# Substitutions in a minibinder against UPF0301 protein TOL_0268

The target is UPF0301 protein TOL_0268, from Gammaproteobacteria.

Target sequence: MKEIKSLRNHLLIAMPQLEDTWFAGTVTYMCEHNQDGAMGVVLNRPLDLDFAEVCDQLEIPRLPSVNAEILCGGPVSQENGFILHREQGNWESTLNVTEQAHLTSSKDILEAIATGAGPRHYLLGLGYAGWSAQQLDKELRENSWITLEATPELIFETDIHDLYNIALSTLGISAEFLSSDAGHA

Starting binder sequence: GYLERLLVRTDELRGMNITDNHRRRLNENERILRDFMAQGGRTDAETAEVHAYVLYELFFIRADIERAAAQ

Computed backbone of the complex, before any changes:
């Protein structure tokens, strides 16, 4: 069987070959990967945006005690927001990646988060990464990415500044090893 | 190519048991694809962006349809 293995619910860890690209040093969570293409959100690139100002621009009432870091999920469509969340809910537009990983793009979840009624574990971001049919599969054959099946702990409970190194160490790989070997070829 | 494949997928989903909301979003996908494909001088970057946007919508709509069918 020559079936393409789906990377749904996997992390893509950027190899040093990507160091001169937008994806340098990134960890991307794959929300879908099938024969039509793939979509993911980068987890470890924060934006310098104020959550309160975003809520004000969208006319979303916010409790003063509620704040959230805003991530850059990818280079595509950065005007589109997403919430990746652990607890299942009843939101208008949700892709249920696993029972503990859900991607919601509708405004209702943001309204709930702003008032403290949203999911307990979530990441908020703008934009996403997209791959056309077979594009990710080609990049994998070219060793552009290391892959790791994600856990809710890796997604939601890992400091974004540590995520790259923690993901590699989960596979028994040191970041220094990757860097020293990158110039070998 | 890739955009024509997305038109096929859009038509396939429109033929399923869908809500009025799904139908409106699928119709918008088709309009976006057809308008873009009719343009001359399209760049690879513009094509990738349109592809990503439409595929994103298809992923969410398919997920909704599958969830409703499992009820």

All structures and outcomes here are computed predictions, and none has been confirmed by experiment.

## Trial 1: R9T and D64E

Binder R9, on helix 1, forms a salt bridge with target D36, while binder D64, on helix 3, only grazes target E92 and T94. Swap in R9T and D64E, and the binder ends up far stronger in prediction.

T9 hydrogen-bonds to target D36, and the longer E64 reaches target S93 with another hydrogen bond. Binder R5 takes over the salt bridge and also engages target Q35. These contacts may explain the gain, though neither substitution is tested alone. Both enter the working design.

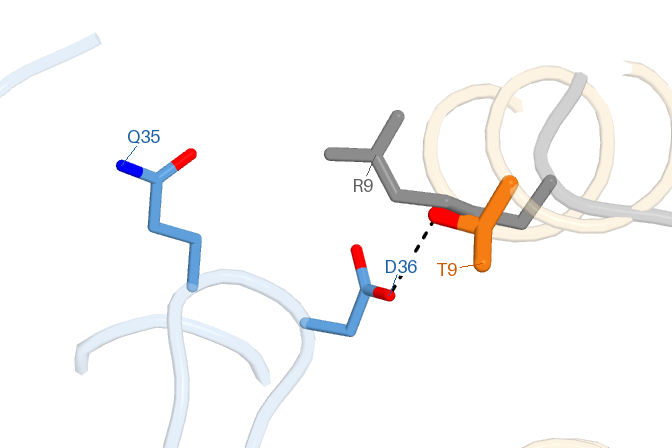
R9T beside target Q35 and D36, with the old side chain gray, the new one orange and target residues blue. Each close-up shows one of several predicted models, with close polar atoms joined by dashes; some don't hold up in repeat predictions, and the text doesn't count them.

## Trial 2: Y53S and L55Y

On binder helix 3, Y53 brushes target S77 and Y128, and L55 rests against target D36, G37 and A38. Given Y53S and L55Y, the binder is predicted to bind far worse than the working design.

The variant cannot be placed reliably and is dropped. Tyrosine may be too bulky for the leucine's site, or serine may weaken the helix.

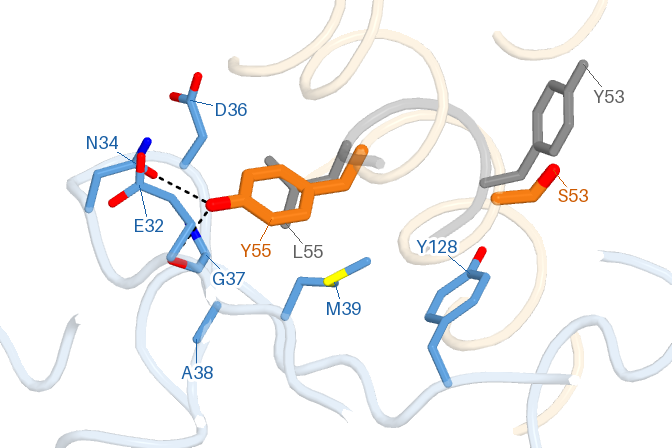
L55Y and Y53S with nearby target residues, including D36, G37, A38 and Y128.

## Trial 3: F59D and F60S

Two phenylalanines on binder helix 3 lie across the target's strands: F59 against target E32, N34, A38 and M39, and F60 against target S93, T94, L95, L103 and S105. If we introduce F59D and F60S, we see far looser predicted binding.

No dependable complex emerges, and both phenylalanines stay. Small polar replacements probably cannot cover hydrophobic target residues such as M39 and L95.

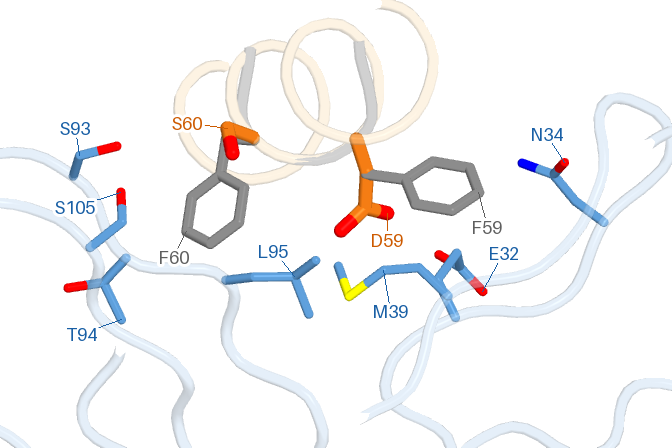
F59D and F60S laid onto the earlier design's pose, near target E32, M39, T94 and L95.

## Trial 4: R5Y

Binder R5, on helix 1, hydrogen-bonds to target Q35 and pairs its charge with target D36. R5Y leaves the binder's modelled hold far looser than that of the working design.

Y5 still lies against target D36, but the hydrogen bonds and salt bridge are gone. A positive side chain probably suits this acidic spot better, and arginine is retained.

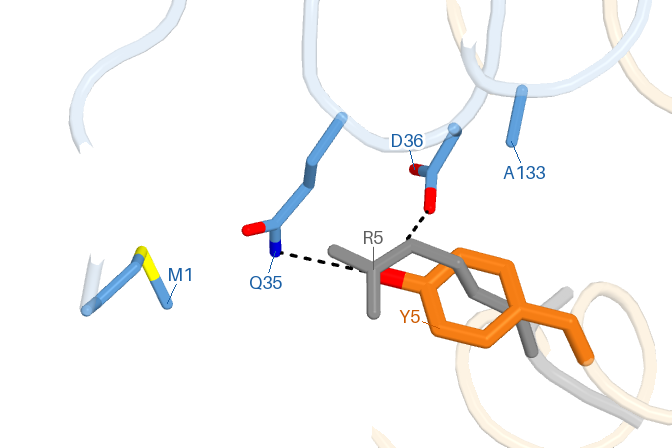
R5Y near target Q35, D36 and A133.

## Trial 5: H51Q and F59N

On binder helix 3, H51 touches target S132, and F59 covers the patch around target A38 and M39. For H51Q with F59N, the computed outcome is a far looser binder.

Its position on the target is uncertain, and it is set aside. Loss of the F59 ring is a plausible cause, shared with trial 3, but H51Q may contribute.

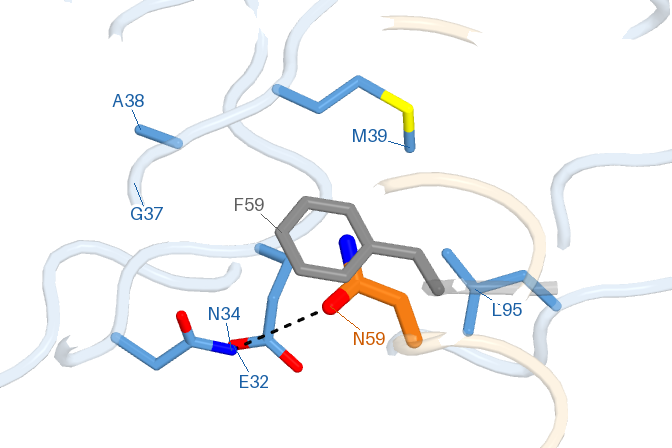
F59N among target E32, N34, A38 and M39.

## Trial 6: R25E

Binder R25, on helix 2, makes only glancing contact with target S93. Swap in R25E, and the predicted result is a weaker binder, so R25 stays.

E25 has no consistent contact with the target. So small a loss explains little, though the reversed charge may be unfavorable near an acidic target surface.

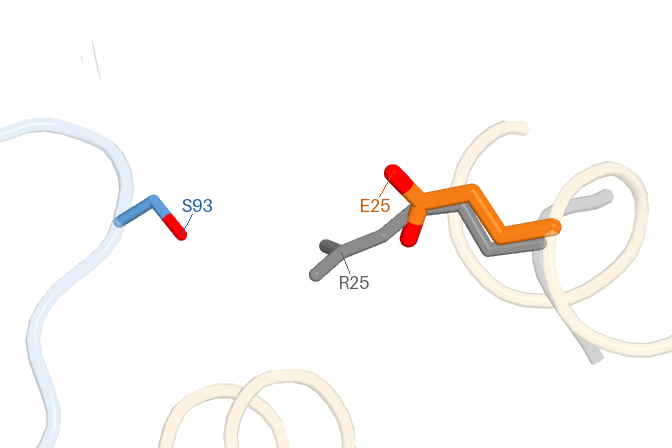
R25E beside target S93.

## Trial 7: Y53I

Binder Y53 sits on helix 3 at the fringe of target S77 and Y128. Given Y53I, the binder is expected to bind better, and the substitution joins the working design.

I53 touches the same residues just as lightly, while binder R5 loses its packing and backbone hydrogen bond with target Q35. The contacts do not explain the gain.

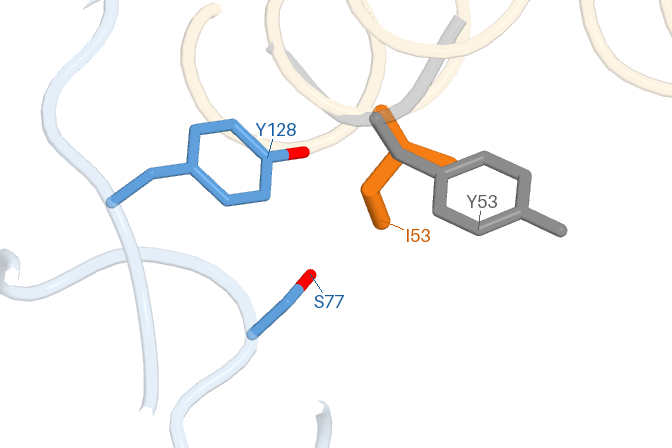
Y53I beside target S77 and Y128.

## Trial 8: A52V and E64L

On binder helix 3, A52 nestles against target V76, and its backbone hydrogen-bonds to target Y128. Binder E64 bonds to target S93. With A52V and E64L introduced, we see far looser computed binding.

Both hydrogen bonds disappear. V52 now meets target G130 as well as V76, and L64 merely skims target E92. Binder R5 regains target Q35, while binder Y2 loses target A133. Valine's bulk may shift the helix, but either substitution could be responsible, and neither is kept.

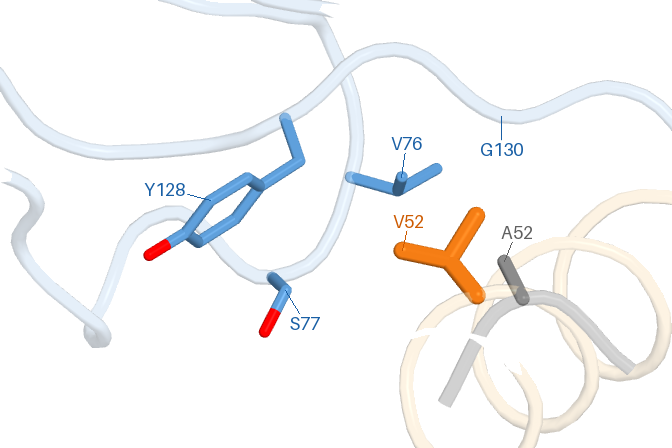
A52V among target V76, S77, Y128 and G130.

## Trial 9: Y2F and F60D

Binder Y2, on helix 1, leans on target S132 and A133, while binder F60 covers the patch around target L95 and L103. Y2F and F60D leave the predicted hold far looser.

The variant has no trustworthy placement and is discarded. Putting a charge against leucines seems a likelier cause than removing the tyrosine hydroxyl.

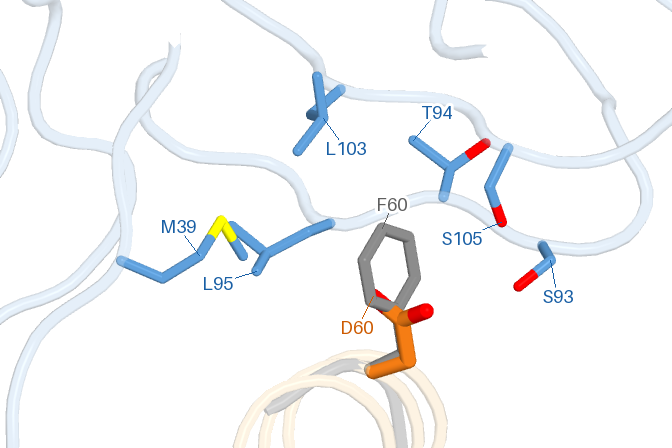
F60D laid onto the earlier design's pose, near target L95, L103 and S105.

## Trial 10: F60V

Binder F60 reaches from target S93, T94 and L95 across to L103 and S105. For F60V alone, the prediction is a looser binder than the working design, which stands.

V60 only grazes target T94 and L95. Binder Y2, Y56 and A63 lose their packing on target A133, Y128 and L95, respectively, although binder E49 gains hydrogen bonds to target S77. Valine is hydrophobic but apparently too short to fill this site.

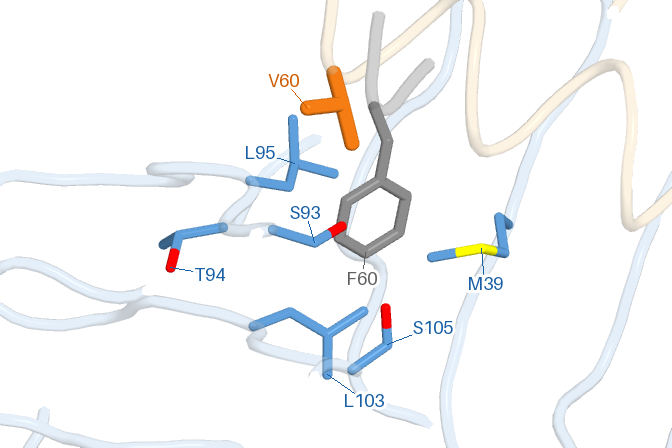
F60V facing target T94, L95, L103 and S105.

## Trial 11: Y2P and R67V

Binder Y2 rests on target S132 and A133, and binder R67, late in helix 3, hydrogen-bonds to the backbone of target T94. Swap in Y2P and R67V, and the binder comes out stronger in prediction. Both are carried forward.

P2 is only just in contact with target S132, as is V67 with target N96, so the contacts do not account for the improvement. Proline is often tolerated at the start of a helix, but neither substitution can be credited alone.

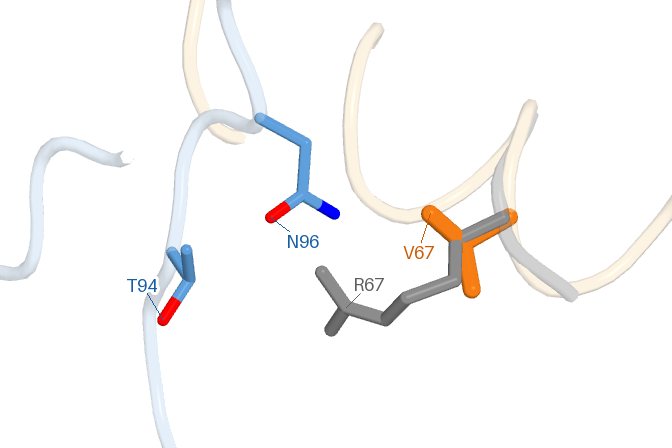
R67V near target T94 and N96.

## Trial 12: L6A and Y56L

Binder L6, on helix 1, contacts target D36, and binder Y56, on helix 3, lies against target M39 and Y128. Given L6A and Y56L, the binder is predicted to bind far worse.

No reliable bound arrangement is found, and the pair is rejected. Both side chains shrink, which may leave gaps in two parts of the interface.

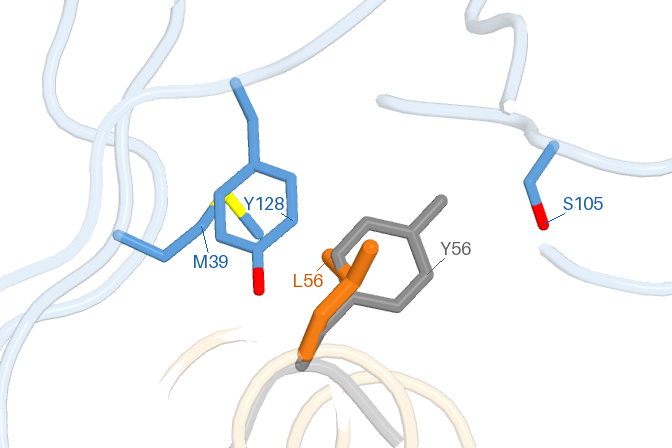
Y56L near target M39, S105 and Y128.

## Trial 13: L6F and F60Y

Binder L6 adjoins target D36, and binder F60 occupies the site around target L95 and L103. If we introduce L6F and F60Y, modelled binding becomes far looser.

The binder's placement is unresolved, and neither change is adopted. The added hydroxyl may be buried without a partner, or F6 may crowd the target loop.

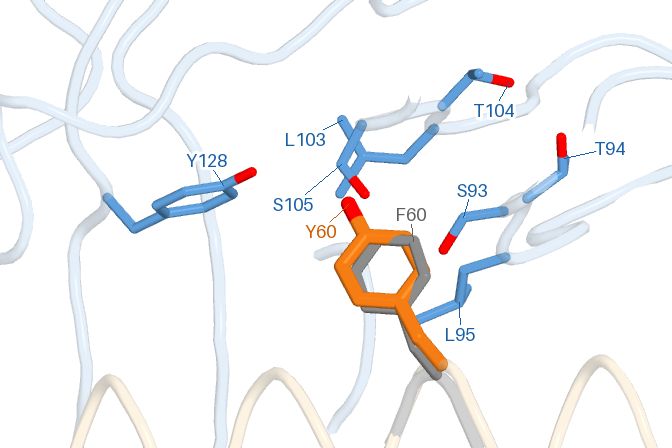
F60Y among target S93, T94, L95, L103 and S105.

## Trial 14: A52W

Binder A52 sits close against target V76, with its backbone bonded to target Y128. A52W leaves the computed hold far looser, so alanine remains.

The prediction settles on no clear complex. Tryptophan probably cannot fit where the helix approaches so closely, a reading consistent with the valine in trial 8.

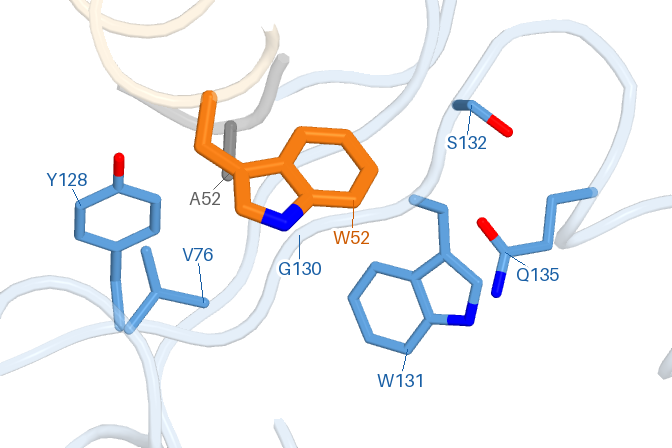
A52W near target V76, Y128, G130 and W131.

## Trial 15: Y56F and F60M

Binder Y56 contacts target M39 and Y128, next to the site held by binder F60. For Y56F with F60M, predicted binding is about on par with the working design, which is unchanged.

F56 keeps both partners and adds target S105, while M60 packs against only target T94 and L95. The tyrosine hydroxyl appears dispensable and methionine long enough to serve, though one change could be offsetting the other.

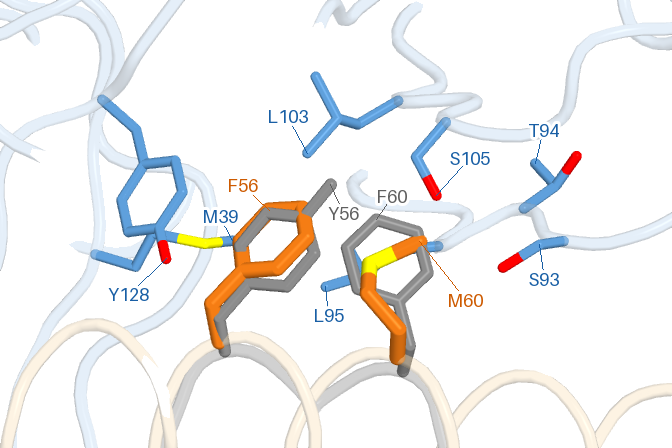
F60M and Y56F with target M39, T94, L95, S105 and Y128.

## Trial 16: R5L and I53H

Binder R5 now rests against target D36, and binder I53 brushes target V76, S77 and Y128. Swap in R5L and I53H, and the binder is expected to end up weaker. Neither is kept.

L5 skims target Q35, D36 and A133, and H53 skims target Y128. Binder L6 and L55 lose their packing on target D36 and A38, respectively, while binder P2 settles onto target S132. Binder E49 bonds to target S77 but approaches the like-charged target E79. Lost packing and repulsion may both contribute.

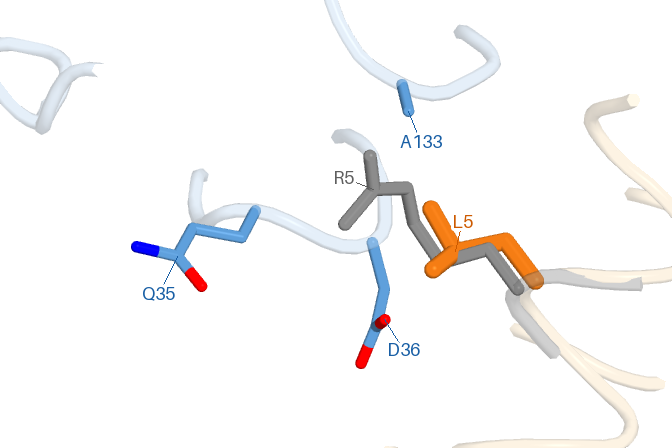
R5L near target Q35, D36 and A133.

## The design with Y2P, R9T, Y53I, D64E and R67V

The working design from trial 11 is the best of the series. Its interface is modelled with confidence, and it is predicted to bind far better than the start.

Final sequence: GPLERLLVTTDELRGMNITDNHRRRLNENERILRDFMAQGGRTDAETAEVHAIVLYELFFIRAEIEVAAAQ

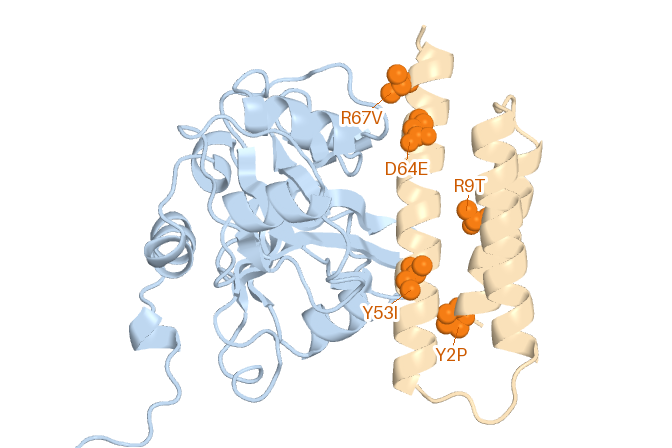
The final complex, with the target pale blue, the binder pale orange and side chains that differ from the start as orange spheres.

## What this target wants from a binder

The predictions favor a hydrophobic face on binder helix 3. It has a small A52 against target V76, L55 over target G37 and A38, aromatic rings at 56 and 59 around target M39, and a large nonpolar residue at 60 against target L95. Phenylalanine serves at 60, as does methionine when paired with F56. Within this face, only positions 52 and 60 are tested singly.

Around it, the predictions favor binder R5, L6 and T9 at target D36, binder H51 at target S132, and binder E64 bonding to target S93. They also prefer arginine to glutamate at binder position 25, and isoleucine to tyrosine at 53.

The binder changes to avoid, by these predictions, are added bulk at 52, short or polar side chains at 59 and 60, and loss of the arginine at 5.